Interviewer: The target is a SnoaL-like domain-containing protein from leotiomyceta.

Target sequence: MASPPSPKPQSTMHKTTLAILAAYEHQSIDEIMSFRTPDCIQTILPSSLSRPEMSNTAYRTFFAATIPKIWNFRIKISEIIESPRSNKVVVLASSTADSKAGTGTYGQEYVLVFEFDESGENITKMVEWVDSVKAKEQAALLFG

Starting nanobody, numbered sequentially: EVQLVESGGGLVQAGGSLRLSCVASGITFSDFNMAWYRQPPGNERDWVATILGDRLRYADSVKGRFTVSRDNAKNTLYLQMNSLEPEDTATYYCWDEDAKIWGQGTLVTVSS

Predicted complex (target, then binder):
């Protein structure tokens, strides 16, 4: 049986998720890091991409290398799914950005999984499931 | 139509203080999910501070010097800036997460 709707049903995890996504859209690395626990882990899937898990230090370095290469980063959210029992939020989304190299546009499709601490205010893990074809093409575009 | 208007910017000597305001019009908020950013001349926009409900977060460069506060009755977000340094020179913008809008900005110039 579905739960009755409540007025303005935004959990703390939901609000935090939206703020994290906004920080990405603003390409604001310090803001993004402010939502992460010290032990937070970044994971990029599928495993066929062979991307190592990243600590906050590694992720900051990775993200800092990417930010200067793109602009107009925008996220379109298709769905947000909360799992309160597991302290998780799942986001179905896509993104667009322009390449500063002038060779087309950056774009990706995601399933994002955010794992939260008990407060719902900070994430302990972020998993990015990406379109692996686009990931390989865009790595070549941005770094190649 | 939802709008954010920043005010309170101006010229100030190093070591001085300013208080910026960001007034929201066209809606009444039940929560504040807002942030302050700044864009130094010729540089990219930097995050300054976020208020998410009752939670406050600050960039390391401003901790201890800047304070975010709000007045819900006036739909106003404040940024109290103390011990200003020339590196704080920027156009300051507020952002409303719920409305997904930026203000037009207010210029702060800190002279040495």
């Amino acid at each position: 049986m579905a739960s009755p709707p409540s007025p303005k049903p935004q959990s703390t995890m939901h609000k935090t998720t939206l703020a994290i996504l906004a920080a990405y859209e603003h390409q604001s690395i310090d803001e993004i890091m402010s939502f992460r626990t010290p032990d937070c882990i970044q994971t990029i899937l599928p495993s066929s991409l062979s991307r190592p898990e990243m600590s906050n230090t590694a992720y900051r370095t990775f993200f800092a290398a990417t930010i200067p290469k793109i602009w107009n980063f925008r996220i379109k959210i298709s769905e947000i799914i909360e799992s309160p029992r597991s302290n998780k939020v799942v986001v179905l989304a896509s993104s667009t950005a322009d390449s500063k190299a002038g060779t087309g546009t950056y774009g990706q499709e995601y399933v994002l999984v955010f794992e939260f601490d008990e407060s719902g205010e900070n994430i302990t893990k972020m998993v990015e499931w990406v379109d692996s074809v686009k990931a390989k093409e865009q790595a070549a575009l941005l770094f190649g | 139509e939802v709008q954010l208007v920043e005010s309170g910017g101006g010229l100030v000597q190093a070591g001085g203080s300013l208080r910026l305001s960001c007034v929201a019009s066209g809606i009444t908020f039940s929560d504040f999910n807002m942030a302050w950013y700044r864009q130094p001349p010729g540089n990219e926009r930097d995050w300054v501070a976020t208020i998410l409900g009752d939670r406050l977060r600050y960039a390391d460069s401003v901790k201890g010097r800047f304070t975010v506060s709000r007045d819900n009755a006036k739909n106003t977000l404040y940024l109290q800036m103390n011990s200003l340094e020339p590196e704080d020179t920027a156009t300051y913008y507020c952002w409303d997460e719920d409305a997904k809008i930026w203000g037009q900005g207010t210029l702060v110039t800190v002279s040495s």

Designer: All structures and binding effects here are computed, and none is measured.

Interviewer: The first candidate swaps a residue in the nanobody's CDR3: K100V.

Designer: It comes out far behind in the prediction. K100 has no steady target contact at this stage, yet with valine the binder finds no reliable pose. The contacts don't explain this, and the starting design remains the template.

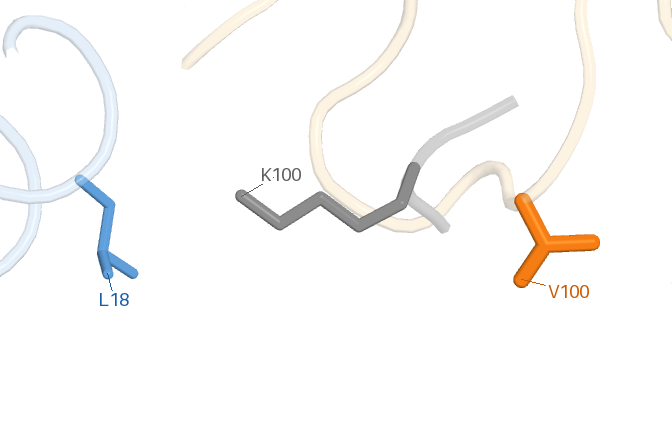
K100V overlaid on the earlier pose near target L18, with the old side chain gray, the new one orange and target residues blue. Only one of the repeated predictions is pictured each time, with dashes for its possible hydrogen bonds; the text goes by what most predictions agree on, which may be fewer bonds.

Interviewer: What about R57H, in CDR2?

Designer: Predicted binding is weaker. The arginine hydrogen-bonds to target N122 and the backbones of S34 and E121, and rests against F35. Histidine, probably too short to span those sites, instead meets target E31 and hydrogen-bonds to S34. The pose shifts, and binder Y37, L52 and W102 lose packing.

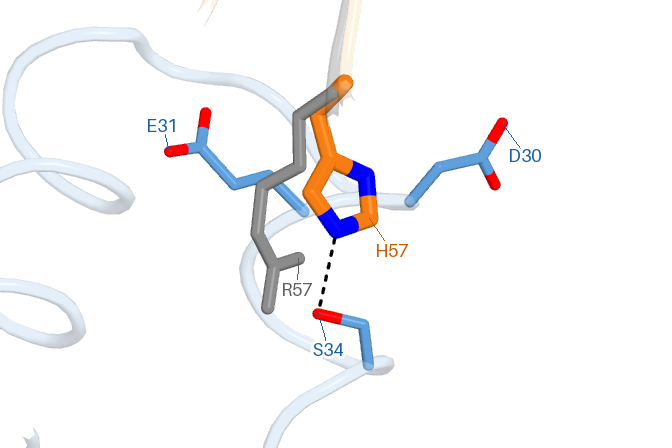
R57H with target D30, E31 and S34, the old binder overlaid on the new pose.

Interviewer: And T50K+R57F+W95D?

Designer: It ranks far lower, with no dependable pose. In the template, T50 in CDR2 grazes target E31, and W95 in CDR3 lies against target H26. Removing that ring and R57's hydrogen bonds could both hurt, but the effects can't be separated.

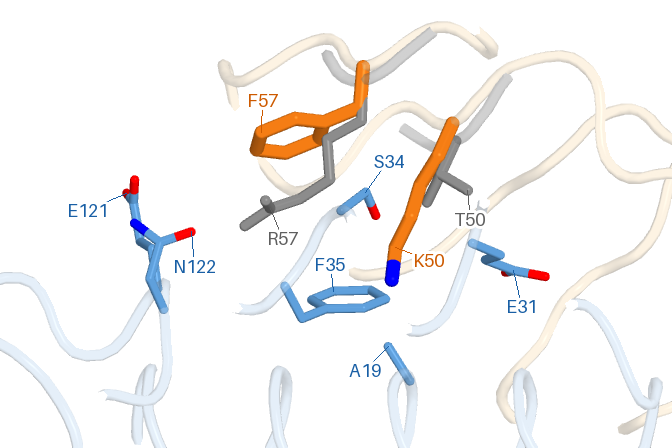
R57F and T50K on the earlier pose, with target E31, S34, F35, E121 and N122.

Interviewer: Next is T50P+L52N+R55V, all in CDR2.

Designer: The calculation strongly disfavors it and cannot place the binder with confidence. L52 normally touches target K15 and A19, while R55 hydrogen-bonds to target T16 and forms a salt bridge with E121. Valine can make neither bond, and proline may distort the backbone, though no swap is isolated.

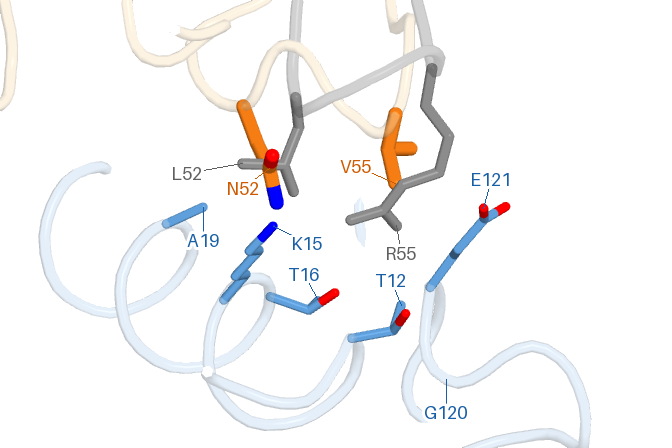
R55V and L52N with target K15, T16, A19 and E121.

Interviewer: How does D31S+T50D+L52F fare?

Designer: Predicted affinity decreases sharply, again without a trustworthy pose. Binder D31, in CDR1, has a salt bridge to target K15 that serine cannot make. Aspartate at 50 would also put a negative charge near target E31. Either might contribute, as might the bulkier residue at 52.

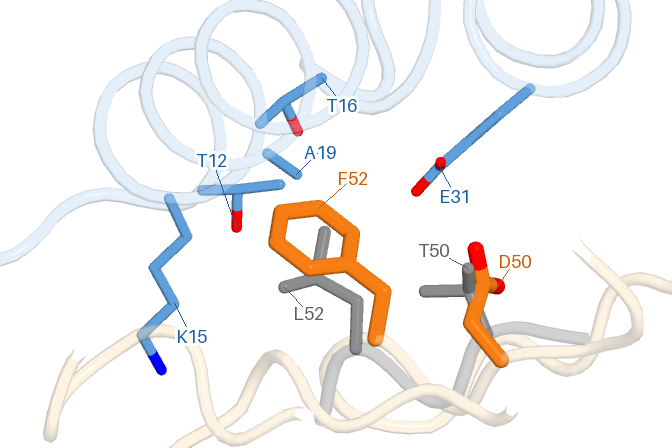
L52F and T50D on the earlier pose, with target K15, T16, A19 and E31.

Interviewer: What happens with T50I+R55K+R57P?

Designer: This falls far behind in the prediction, and its placement is uncertain. Lysine keeps the charge at 55, but proline has no way to donate R57's hydrogen bonds. That is one plausible cause among the three swaps.

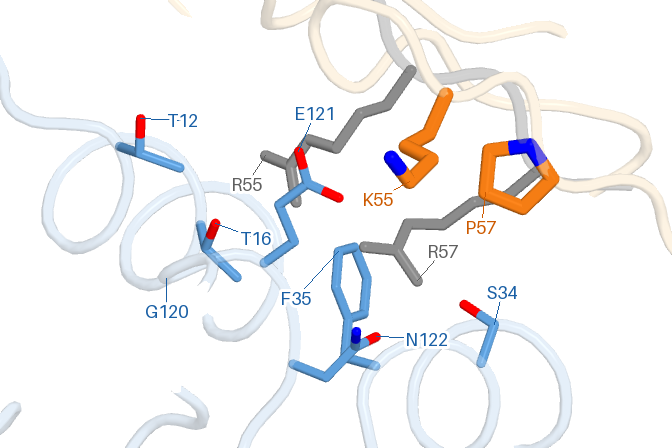
R55K and R57P on the earlier pose, with target T16, S34, F35, E121 and N122.

Interviewer: And L52F+R55K+R57Y?

Designer: Predicted binding is much weaker, with no convincing pose. Rigid rings replace the leucine beside target K15 and A19 and the arginine reaching toward N122. They may fit poorly, but there are no new contacts to judge by.

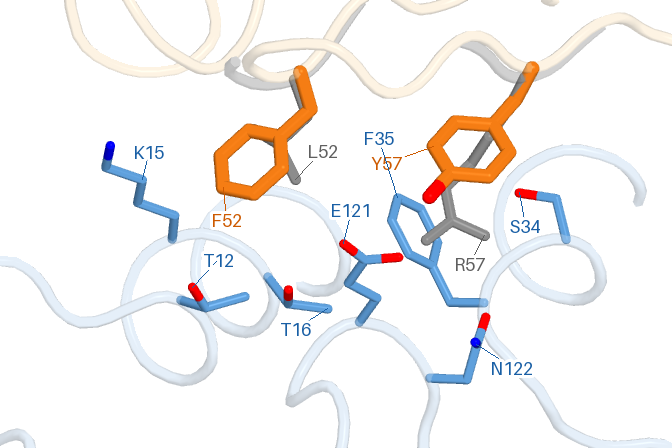
R57Y and L52F on the earlier pose, with target K15, S34, F35, E121 and N122.

Interviewer: What does E97T do, in CDR3?

Designer: It ranks higher and becomes the template. The glutamate only brushes target L18 and A22, whereas threonine settles against L18. A small, uncharged side chain with a methyl group plausibly suits this nonpolar patch. Binder N33 also gains a hydrogen bond to the backbone of target K15, while binder D31 and L52 gain packing against K15 and T16, respectively.

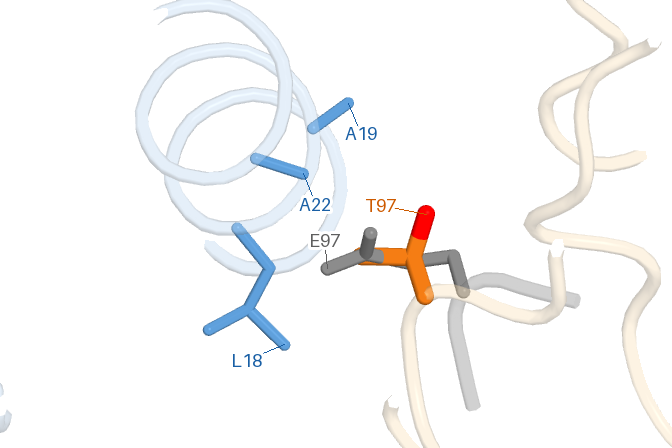
E97T with target L18, A19 and A22.

Interviewer: On that template, what about R57F alone?

Designer: It is heavily disfavored by the calculation. The ring lies against target E31, S34 and F35 but gives up the arginine's hydrogen bonds. The pose shifts, and although binder W47 and L52 find new contacts, D31 and N33 lose their hold on target K15. The added packing apparently doesn't compensate.

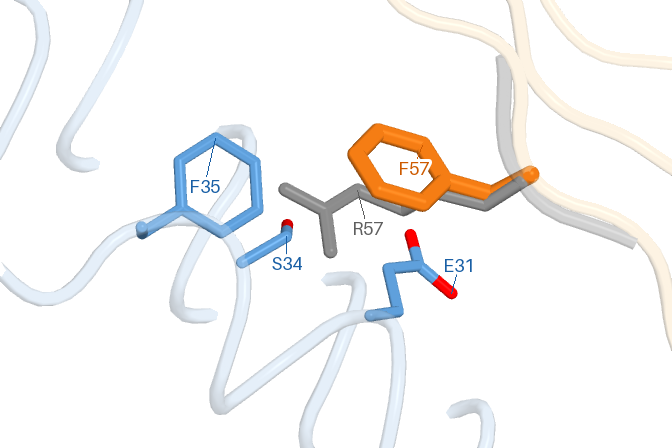
R57F with target E31, S34 and F35, the old binder overlaid on the new pose.

Interviewer: Now L52M+R55A+T97S.

Designer: Predicted affinity decreases. Methionine keeps the leucine's contacts with target K15 and T16 and adds E121. Alanine still touches E121 but loses the salt bridge, and serine, lacking threonine's methyl, lets go of target L18. Either loss could account for the result.

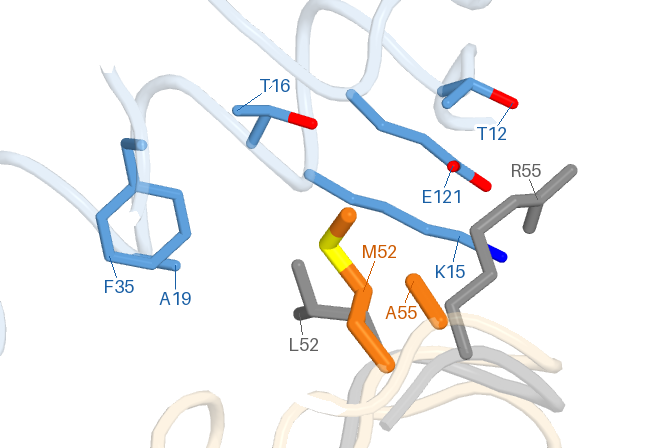
L52M and R55A with target K15, T16, F35 and E121.

Interviewer: How about T50I+L52M+D98W?

Designer: That ranks much lower. Isoleucine only skims target A19 and F35, and methionine leaves K15 and T16 for F35. In CDR3, D98 lightly touches target Q10 and L18, while tryptophan finds no steady partner. Binder D31 also loses packing with target K15, and W95 with A22.

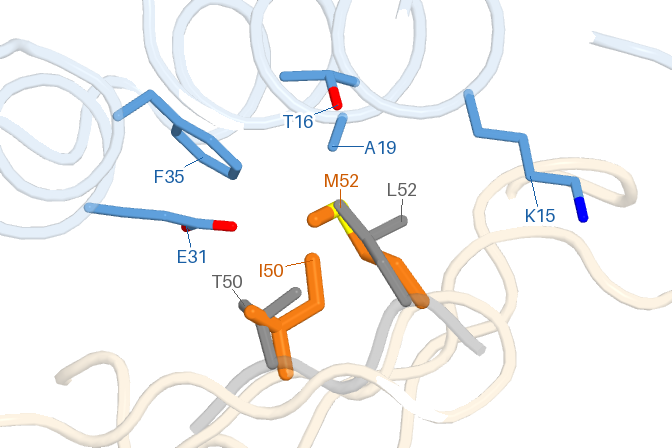
L52M and T50I with target K15, T16, A19, E31 and F35.

Interviewer: And T50I by itself?

Designer: It comes out behind in the prediction, though by less than the combination. Threonine sits loosely by target E31 and F35. Isoleucine presses against F35, as binder L52 now does, but D31, N33 and L52 all lose contacts with target K15. The extra bulk may draw the binder away from that helix.

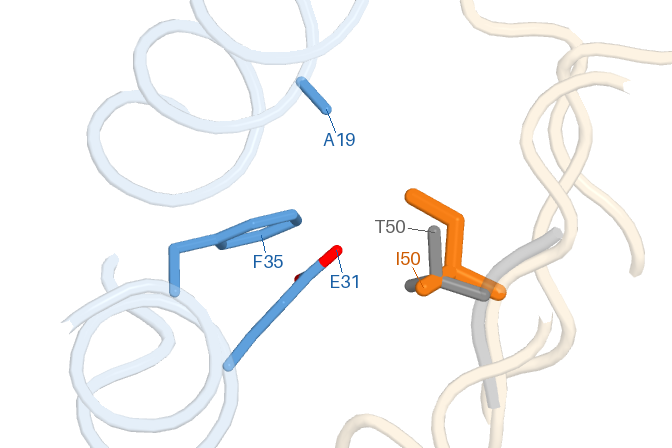
T50I with target A19, E31 and F35.

Interviewer: What comes of S30G+L52V+R57S?

Designer: Predicted binding is stronger, and this becomes the template. Position 30, in CDR1, has no steady contact either way. Valine keeps target K15 and trades T16 for F35. Serine merely brushes target S34, but binder R55 takes over R57's role: it gives up its salt bridge, rests against target F35 and hydrogen-bonds to N122 and the backbones of S34 and E121. Binder T50 also gains a hydrogen bond to target E31. Smaller neighbors may give R55 room that rings at 57 would not, although no single swap can take the credit.

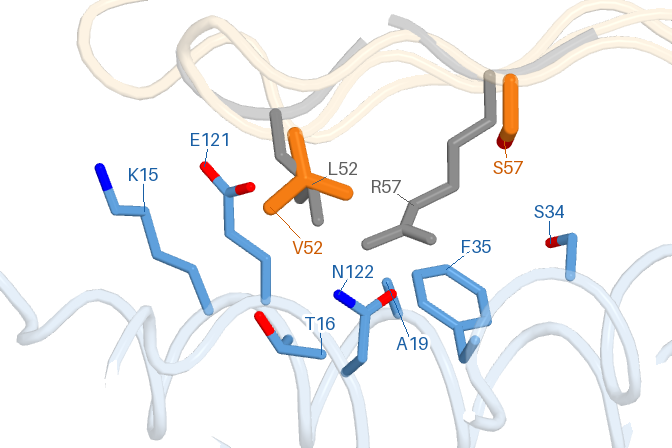
L52V and R57S with target K15, T16, S34, F35, E121 and N122.

Interviewer: From there, D31E+V52Q+T97M?

Designer: The calculation puts it far behind. The binder's new glutamate forms a salt bridge with target K15, glutamine trades the valine's packing for a hydrogen bond to target T16, and methionine moves from L18 to A19. Binder N33 and R55 lose their hydrogen bonds to target K15 and N122, respectively. Together, the longer side chains may disturb a close fit.

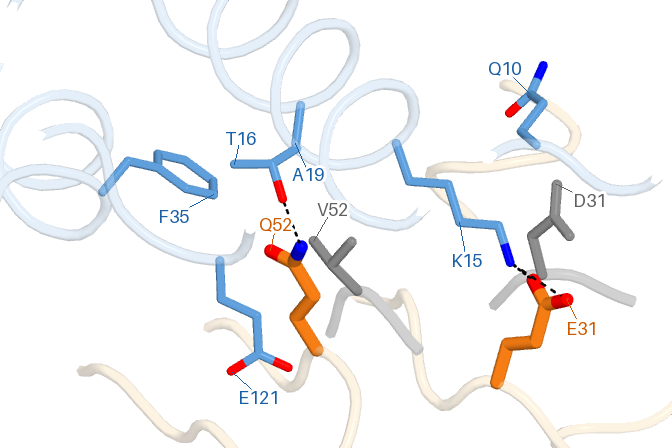
V52Q and D31E with target K15, T16, A19 and F35.

Interviewer: What about R55K alone?

Designer: Predicted affinity is essentially unchanged, so the template keeps arginine. Lysine preserves the hydrogen bonds to target S34, E121 and N122, though not the packing with F35. Either long, positive donor seems to serve.

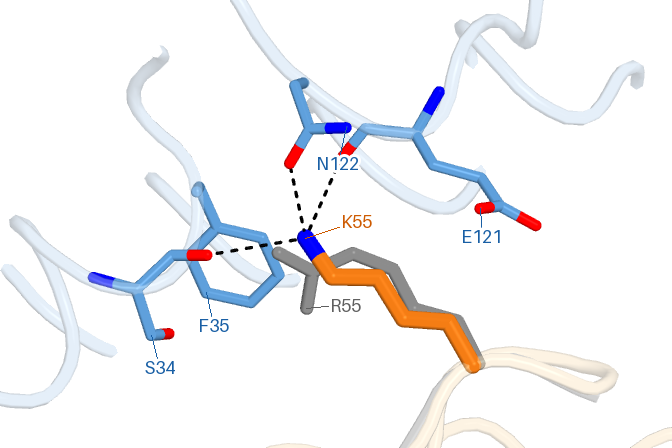
R55K with target S34, F35, E121 and N122.

Interviewer: And D98E?

Designer: It ranks about level and isn't carried forward. Aspartate only grazes target Q10 and L18, while the longer glutamate hydrogen-bonds to Q10. That loop contact may be too exposed to water to add much.

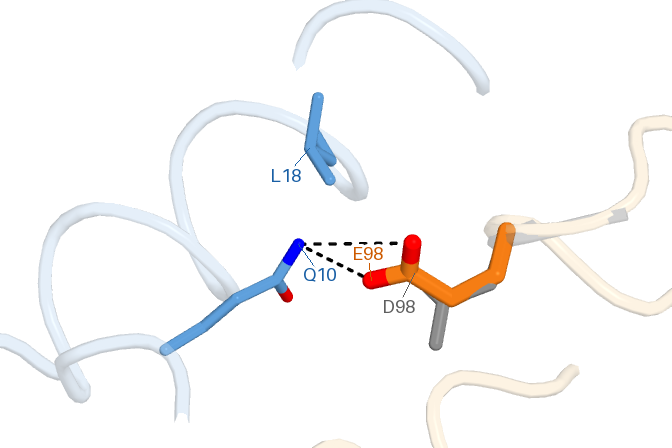
D98E with target Q10 and L18.

Interviewer: How does K100W do?

Designer: Predicted binding is far weaker. In this template, K100 forms a salt bridge with target E25. Tryptophan replaces it with packing against target L21, A22, E25 and I77, but binder N33 and R55 lose hydrogen bonds to target K15 and N122, and V52 leaves F35. Valine also ranks far lower here, before any steady salt bridge exists, so the position may favor a flexible, charged residue for reasons beyond that bond.

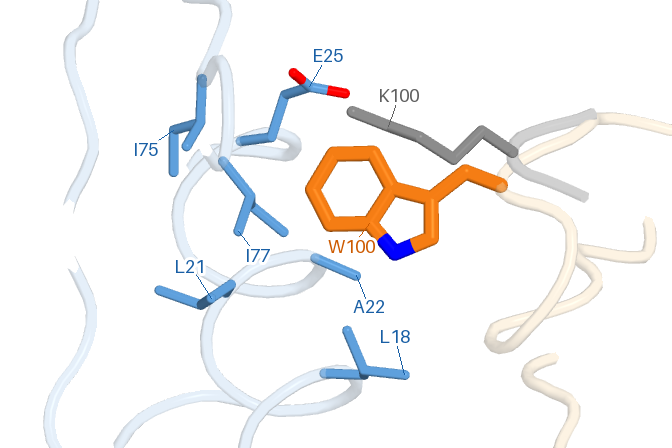
K100W with target L21, A22, E25 and I77.

Interviewer: And D31H+N33I+W95N?

Designer: It is strongly disfavored by the calculation. Histidine loses contact with target K15, and isoleucine exchanges the hydrogen bond to that residue's backbone for packing against L18 and A19. Asparagine leaves target A22 and H26, which the tryptophan covers. Binder Y37, T97 and W102 lose packing too, and the blame can't be assigned to one swap.

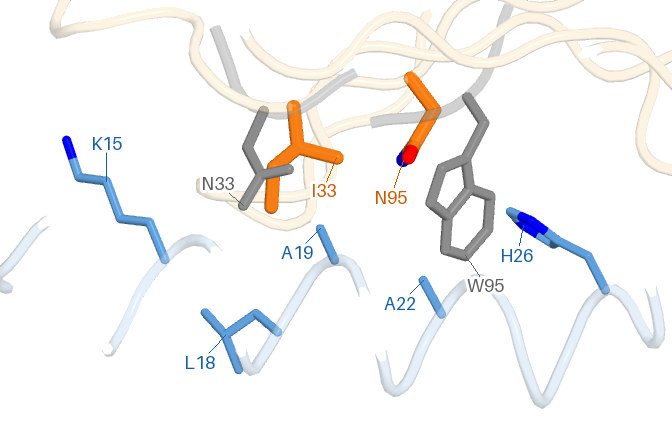
N33I and W95N with target K15, L18, A19, A22 and H26.

Interviewer: Which design is best overall?

Designer: The one carrying S30G+L52V+R57S+E97T. It ranks far above the start, and its predicted interface is confident.

Final sequence: EVQLVESGGGLVQAGGSLRLSCVASGITFGDFNMAWYRQPPGNERDWVATIVGDRLSYADSVKGRFTVSRDNAKNTLYLQMNSLEPEDTATYYCWDTDAKIWGQGTLVTVSS

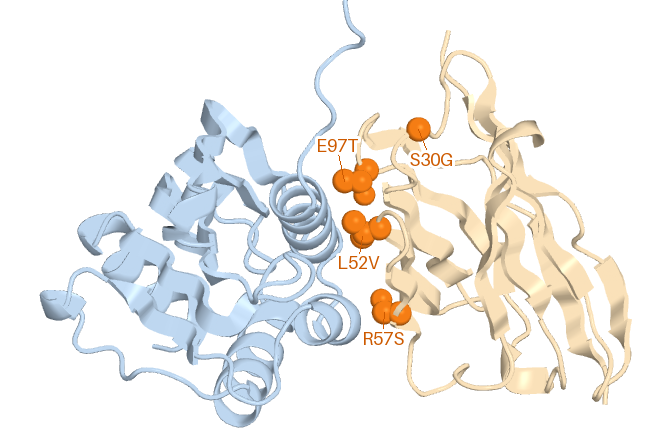
The final complex, with the target pale blue, the binder pale orange and side chains that differ from the start as orange spheres.

Interviewer: So what does this target want from a binder?

Designer: The predictions favor aromatic cover around target H26, supplied by binder W95 and the framework residues Y37 and W102, with framework W47 against target D30, E31 and S34. Those framework positions are never varied, so their role rests on contacts alone.

Around that core, the calculation favors holding target K15 with binder D31, N33 and a compact nonpolar residue at 52. It prefers threonine at 50 to hydrogen-bond with target E31, threonine at 97 against target L18, and lysine at 100 facing target E25. The site formed by target S34, E121 and N122 suits a long, positive hydrogen-bond donor: arginine or lysine at 55, with a small serine at 57.

The swaps to avoid, by these predictions, are rings at 57, isoleucine at 50 and hydrophobic replacements at 100. Added packing repeatedly ranks lower when it comes with the loss of the hydrogen bond to target K15.